# Binding the edge of a sheet in Holliday junction resolvase

A glutamate sits midway along an exposed β-strand of Holliday junction resolvase, an enzyme that cuts four-way DNA junctions. Our 82-residue minibinder lays its own strand alongside that one, with helices flanking the pair.

Target sequence: MGAVRMTHKGKFKDKNAQRYLAYKSAIQWQLKQQLKGHKLFTGPVHVEIWFNMPIPASWSGKKKAEAVGTRHCKKPDIDNLTKGLFDSLNQLIWTDDNQVASMTVYKVYAESPGIEVLVKEVAA

Starting binder: SEKEELERLVEELYPILRKDDLAVMKVAAEKGMTYNEFMAKLNKKLYELSGFAFVFIPQGFLIGKLKEEAKEVVDKILKIIQ

Predicted starting complex, target first:
Amino acid sequence: MGAVRMTHKGKFKDKNAQRYLAYKSAIQWQLKQQLKGHKLFTGPVHVEIWFNMPIPASWSGKKKAEAVGTRHCKKPDIDNLTKGLFDSLNQLIWTDDNQVASMTVYKVYAESPGIEVLVKEVAA
Amino acid sequence: SEKEELERLVEELYPILRKDDLAVMKVAAEKGMTYNEFMAKLNKKLYELSGFAFVFIPQGFLIGKLKEEAKEVVDKILKIIQ
Repeated sequence: MGAVRMTHKGKFKDKNAQRYLAYKSAIQWQLKQQLKGHKLFTGPVHVEIWFNMPIPASWSGKKKAEAVGTRHCKKPDIDNLTKGLFDSLNQLIWTDDNQVASMTVYKVYAESPGIEVLVKEVAA
Repeated sequence: SEKEELERLVEELYPILRKDDLAVMKVAAEKGMTYNEFMAKLNKKLYELSGFAFVFIPQGFLIGKLKEEAKEVVDKILKIIQ
């Protein structure tokens, strides 16, 4: 699988980055399945997000091994990814994004690419 | 407590999912459920006990190299979330 790189404003310069965003409907479907039977959070929440980014296939095996868990400091921009994810989470996990009182967000290289979200109720 | 044990097991599940999400999917399938069914049951219990929700959305595919480790953690989780 080739490297995924996404550019500012949702416009992508390579096909692998564009393919990453094309998974948005699949992301929403998975969210619906994993949250089936879960009641929407209606009060304030703290959210922890990891964007686990794929390691470029063109990198050497040594470079790939060294990259695991390190900070991903290339496009796509973490703020754009977060905004896109919140669009998917809205009405599926909480009623409105304004409920997010605090958050932590990481963008790292990972062997198993994916999006991890942990939501915790916090005291009002 | 059951709450503390489940929260600890979820923390053990994180690195397995990050390294080998396919292993977790295979273990769930051996237990007769899809990955998403497993996660839905987990989230129901996490919300009941802790007021948490946890989702992991895979974006890639790996060979299930960590299946034995995943089986141990998933088995323990299933005993709690039934």

The glutamate is target Glu116, which forms a salt bridge with binder Arg18. Every structure and outcome here is a computer prediction, and none comes from an experiment.

## 1. Phe52Met

Problem: Phe52, on the binder's strand, rests against target Leu118 and Lys120. What happens with methionine?

Solution: The modelled interface improves, and this mutant becomes the current lead. Methionine touches the same residues, so its flexible chain may simply fit them more comfortably than a rigid ring.

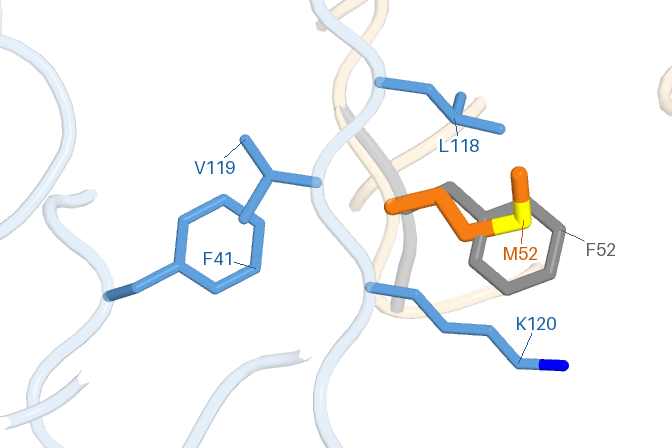
Phe52Met, with the old side chain gray, the new one orange, and target Phe41, Leu118, Val119 and Lys120 blue. Here and below, any dashes link polar atoms that lie close in one sampled model; the description keeps to bonds found in a majority of the models.

## 2. Met52Gln

Problem: Binder Met52 now lies against target Leu118 and Lys120. How does polar glutamine compare?

Solution: Predicted affinity is about the same, so methionine stays. Glutamine keeps the Lys120 contact but loses Leu118, which suggests that a hydrophobic side chain is not essential here.

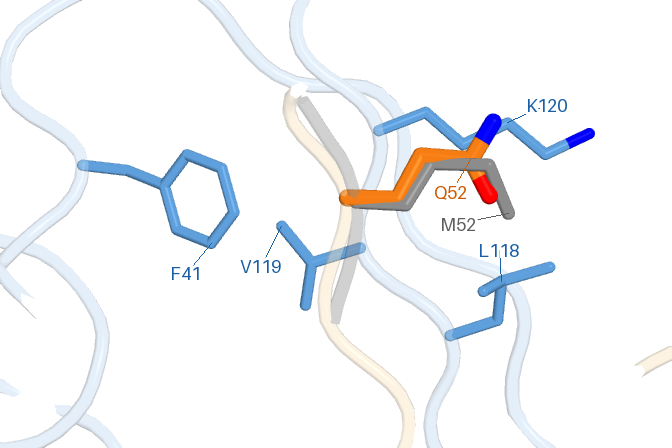
Met52Gln beside target Leu118 and Lys120.

## 3. Asn36Asp

Problem: Asn36, in the binder's third helix, touches target Gln33 and hydrogen-bonds to Gln30 and Gln34. What does a negative charge do here?

Solution: The modelled interface holds steady, and asparagine is retained. The similarly shaped aspartate loses the Gln30 bond but still meets Gln33 and bonds to Gln34, which apparently suffices.

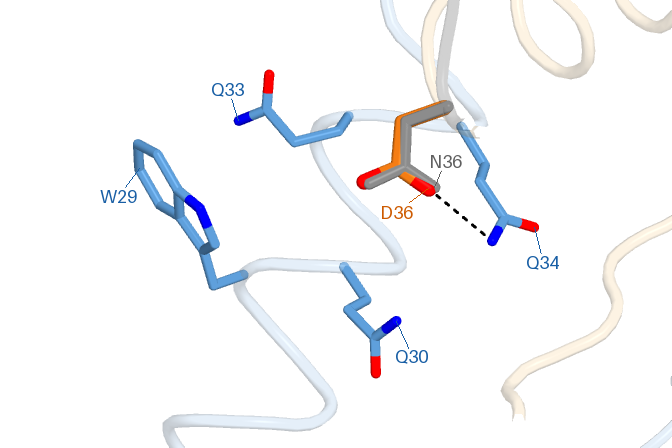
Asn36Asp near target Gln30, Gln33 and Gln34.

## 4. Ala53Arg

Problem: Ala53, on the binder's strand, contacts target His38 and Phe41 and pairs its backbone with Val119. What follows from substituting arginine?

Solution: The substitution is predicted to destabilize the complex and is dropped. Arginine keeps those contacts, reaches target Leu35 and bonds to the Lys39 backbone, while binder Tyr47 trades target His38 for Glu121. These contacts do not explain the loss, though the bulky guanidinium group may be awkward to accommodate.

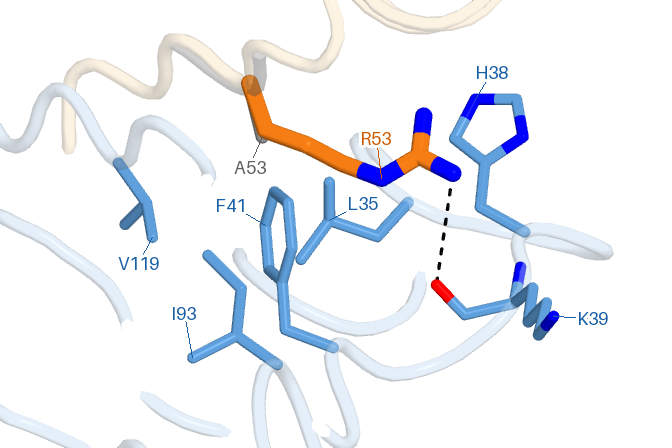
Ala53Arg among target Leu35, His38, Lys39 and Phe41.

## 5. Tyr14Arg and Ala53Pro

Problem: Tyr14, in the binder's first helix, grazes target Glu116 and Leu118, while binder Ala53 meets target His38, Phe41 and Val119. What if they become arginine and proline, respectively?

Solution: Predicted affinity hardly moves, and the pair is set aside. Arg14 forms salt bridges with target Glu48 and Glu116, and Pro53 adds target Leu35, but the backbone bond from binder Gly51 to target Glu121 disappears. A gain and a loss may cancel, though this mutant cannot separate them.

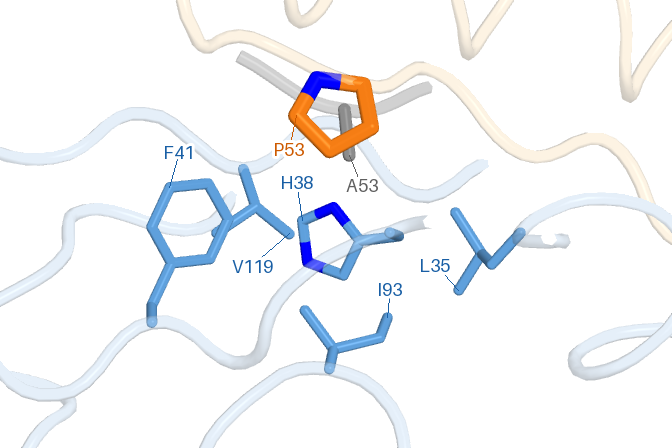
Ala53Pro with target Leu35, His38, Phe41 and Val119.

## 6. Arg18Tyr

Problem: Arg18, in the binder's first helix, has its salt bridge to target Glu116 and a backbone bond to Ser112. How does tyrosine fare?

Solution: Predicted binding is essentially unchanged, and arginine remains. Tyrosine gives up the salt bridge but lies against target Asn52, Val68, Gly69 and Ala110, with backbone bonds to Glu111 and Ser112. The new packing plausibly offsets the lost charge pair.

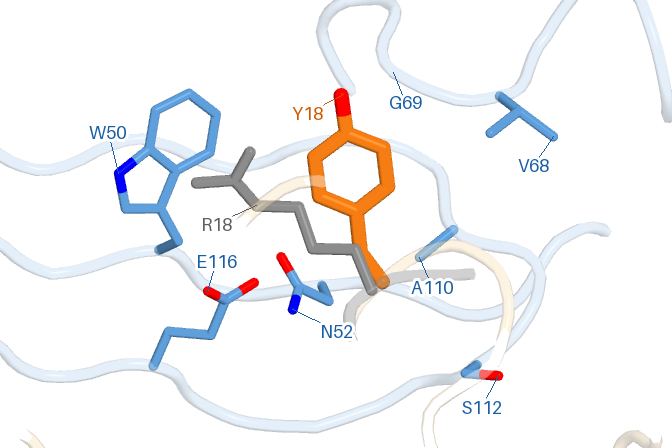
Arg18Tyr amid target Asn52, Val68, Ala110, Ser112 and Glu116.

## 7. Ala53Ile

Problem: Binder Ala53 offers target His38 and Phe41 only a methyl group. What comes of a larger hydrophobic residue, isoleucine?

Solution: The modelled interface is neither better nor worse, so alanine stays. Isoleucine additionally reaches target Leu35, Ile93 and Val119. There seems to be room here, but little reward for filling it.

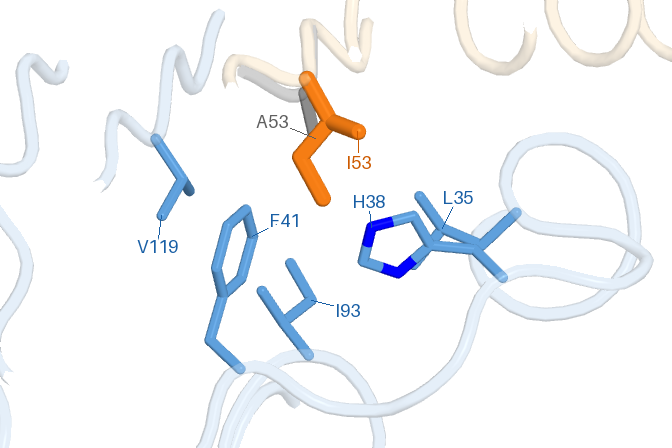
Ala53Ile with target Leu35, His38, Phe41, Ile93 and Val119.

## 8. Val55Gly

Problem: Val55, midway along the binder's strand, sits against target Leu31 and Leu35 and pairs its backbone with Val117. What is the effect of glycine?

Solution: Predicted affinity is lower, and valine is kept. The backbone pairing survives, but the leucine contacts vanish. Glycine probably leaves a hydrophobic patch uncovered and loosens the strand.

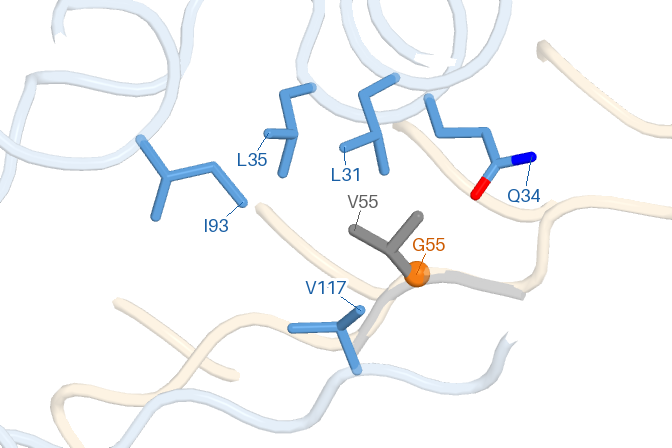
Val55Gly facing target Leu31, Leu35 and Val117.

## 9. Ala53Lys

Problem: Return to binder Ala53, beside target His38 and Phe41. What would you expect from lysine?

Solution: Predicted binding stays level, and the current lead stands. Lysine preserves alanine's contacts and adds target Leu35. Positive charge alone is therefore unlikely to explain the arginine result, and the shape of the tip may matter more.

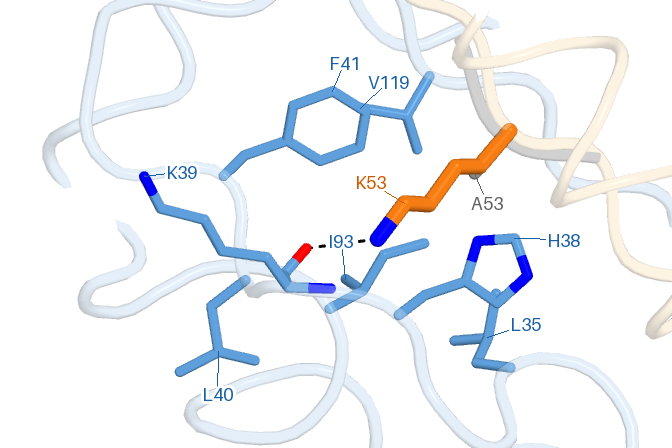
Ala53Lys near target Leu35, His38 and Phe41.

## 10. Tyr47Lys

Problem: Tyr47, in the binder's third helix, leans on a target loop at His38, Lys39 and Phe41. What changes with lysine?

Solution: There is no appreciable shift in predicted affinity, so tyrosine remains. Lysine touches His38 and Phe41 and hydrogen-bonds to the Lys39 backbone. Its long aliphatic stem may stand in for the ring.

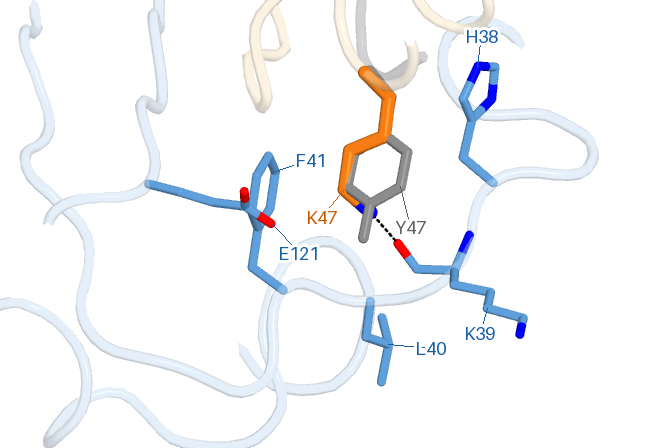
Tyr47Lys against target His38, Lys39 and Phe41.

## 11. Ile57Glu

Problem: Ile57, on the binder's strand, contacts target Ile27, Gln30 and Leu31 and pairs its backbone with Ile115. How does the complex respond to glutamate?

Solution: The modelled interface deteriorates sharply, and the mutant is discarded. The binder can no longer be placed reliably, so there are no new contacts to read. A likely cause is the cost of stripping water from a carboxylate to set it against a largely hydrophobic helix face.

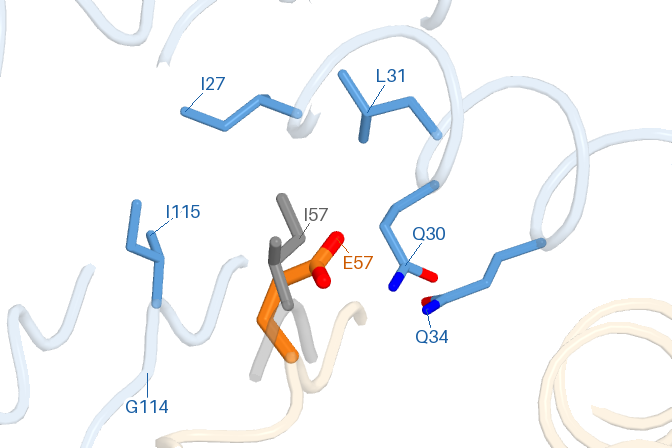
Ile57Glu laid onto the earlier design's pose, with target Ile27, Gln30, Leu31 and Ile115.

## 12. Met52Ile

Problem: Binder Met52 spans target Leu118 and Lys120. Where does isoleucine, similar in size but branched, rank?

Solution: It is predicted to diminish binding, so methionine stays. The same target residues are touched, which leaves the loss unexplained by contacts. Since methionine beats both phenylalanine and isoleucine, and glutamine matches it, this position may prefer a flexible chain without branching near the backbone.

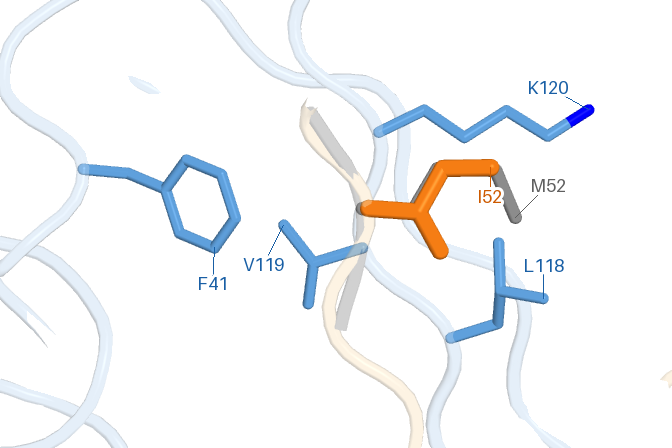
Met52Ile alongside target Leu118 and Lys120.

## 13. Phe56Tyr

Problem: Phe56, on the binder's strand, rests on target Glu116, and its backbone bonds to Gln34. What does adding a hydroxyl do?

Solution: The substitution is predicted to stabilize the complex and joins Met52 in the current lead. Tyrosine keeps the old contacts, touches target Gly114 and Ile115, and hydrogen-bonds to the Pro113 backbone. The hydroxyl probably helps by reaching a polar partner that phenylalanine cannot use.

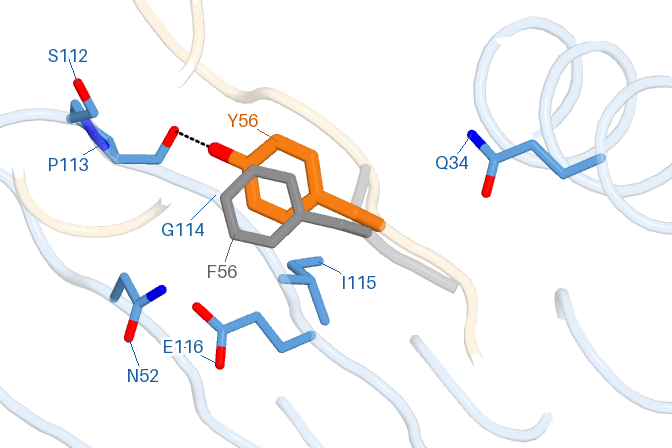
Phe56Tyr with target Gln34, Pro113, Gly114, Ile115 and Glu116.

## 14. Lys44Ile

Problem: Lys44, in the binder's third helix, makes no lasting contact with the target. What happens with isoleucine?

Solution: Predicted affinity is much as before, and lysine is retained. Isoleucine meets target Gly37, but a loop glycine presumably offers little surface to bury.

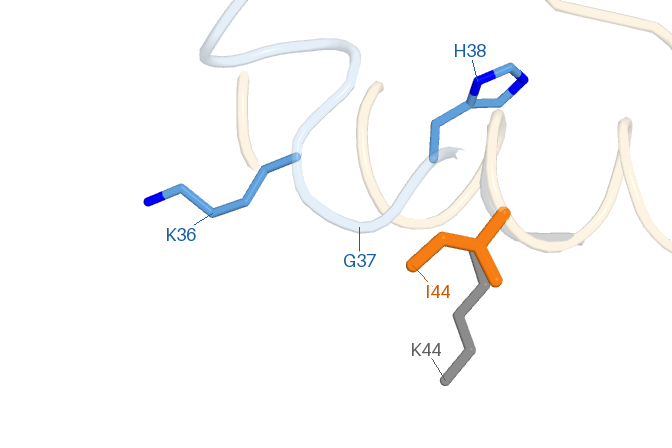
Lys44Ile near target Lys36, Gly37 and His38.

## 15. Gln59Phe

Problem: Gln59, in the loop after the binder's strand, lies along target Pro113, Gly114 and Ile115, with a backbone bond to Pro113. How does phenylalanine compare?

Solution: The modelled interface is comparable, so glutamine stays. Phenylalanine reproduces those contacts, suggesting that backbone placement matters more here than side-chain identity.

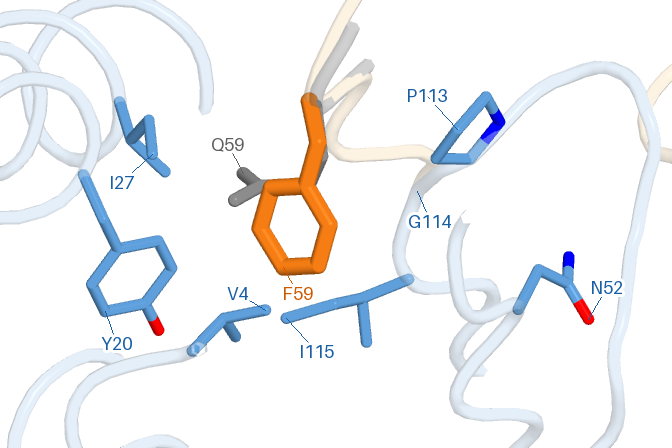
Gln59Phe beside target Pro113, Gly114 and Ile115.

## 16. Tyr14Arg

Problem: In the current lead, binder Tyr14 touches target Glu116. What does arginine do on its own?

Solution: Predicted affinity is far higher, making this mutant the current lead. Arg14 forms salt bridges with target Glu48 and Glu116, and that charge complementarity likely drives the gain, even though binder Tyr56 loses its bond to target Pro113. Proline may have masked the benefit in mutant 5, although that design also lacked Tyr56.

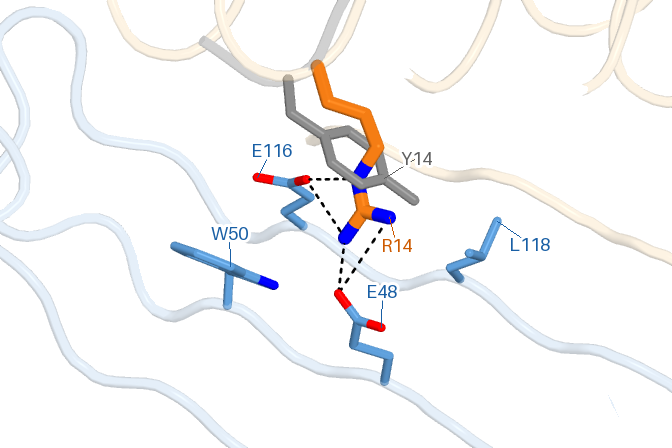
Tyr14Arg with target Glu48, Trp50, Glu116 and Leu118.

## 17. Tyr35Phe

Problem: Tyr35, in the binder's third helix, brushes target Gln34. What follows from removing its hydroxyl?

Solution: Predicted binding is about even, and the current lead is unchanged. Phenylalanine makes equally faint contact with Gln34, so the hydroxyl appears to contribute little.

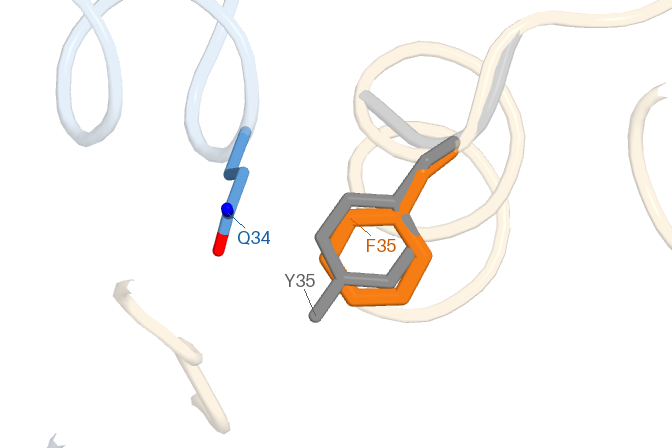
Tyr35Phe next to target Gln34.

## 18. Tyr35Phe and Leu62Gly

Problem: Binder Tyr35 skims target Gln34, and Leu62, in a binder loop, contacts target Tyr20 and Pro54. What if they become phenylalanine and glycine, respectively?

Solution: Together they are predicted to boost binding, and both are carried forward. Phe35 still only skims Gln34, and Gly62 scarcely reaches target Ser112. Binder Tyr56 regains its bond to target Pro113, but that also happens in mutant 17, so the contacts offer no clear explanation. Because Tyr35Phe alone is neutral, the comparison points to Leu62Gly, at least alongside Phe35. Perhaps glycine lets the loop relax.

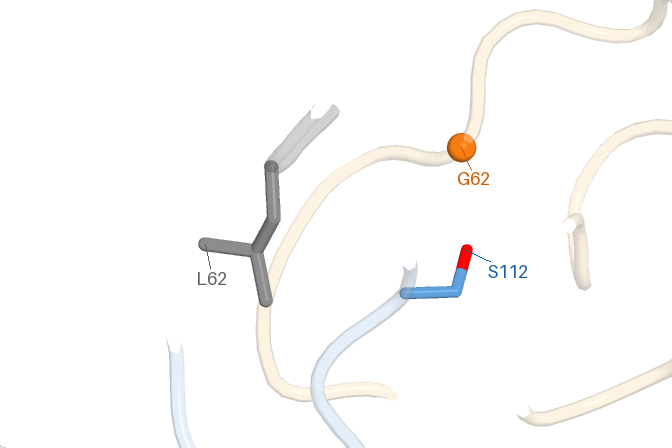
Leu62Gly near target Ser112, with the old binder laid onto the new pose.

## What the target asks of a binder

Mutant 18 is the best design overall, with far higher predicted affinity than the start and a confidently modelled interface. It carries Tyr14Arg, Tyr35Phe, Phe52Met, Phe56Tyr and Leu62Gly.

Final binder: SEKEELERLVEELRPILRKDDLAVMKVAAEKGMTFNEFMAKLNKKLYELSGMAFVYIPQGFGIGKLKEEAKEVVDKILKIIQ

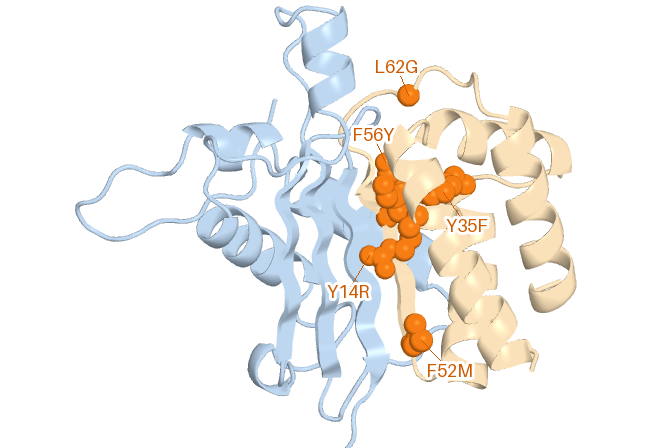
The final complex, with the target pale blue, the binder pale orange and side chains that differ from the start as orange spheres.

The predictions favor a binder that extends the target's sheet, pairing the backbones of binder residues 51, 53, 55, 57 and 59 with target Glu121, Val119, Val117, Ile115 and Pro113. Hydrophobic side chains at binder positions 55 and 57 cover the adjoining target helix, while the binder's third helix gathers around target Gln34.

They also favor arginine at binder position 14, facing target Glu48 and Glu116, tyrosine at 56, within reach of the target's Pro113 backbone, and a flexible methionine or glutamine at 52. Glycine at binder position 62 is favored in the company of Phe35. Binder positions 18, 36, 44, 47 and 59 each tolerate the alternative tried, and alanine is enough at 53, where extra contacts bring no predicted gain.

By the same predictions, a binder should avoid isoleucine or phenylalanine at 52, arginine at 53, glycine at 55 and, above all, glutamate at 57.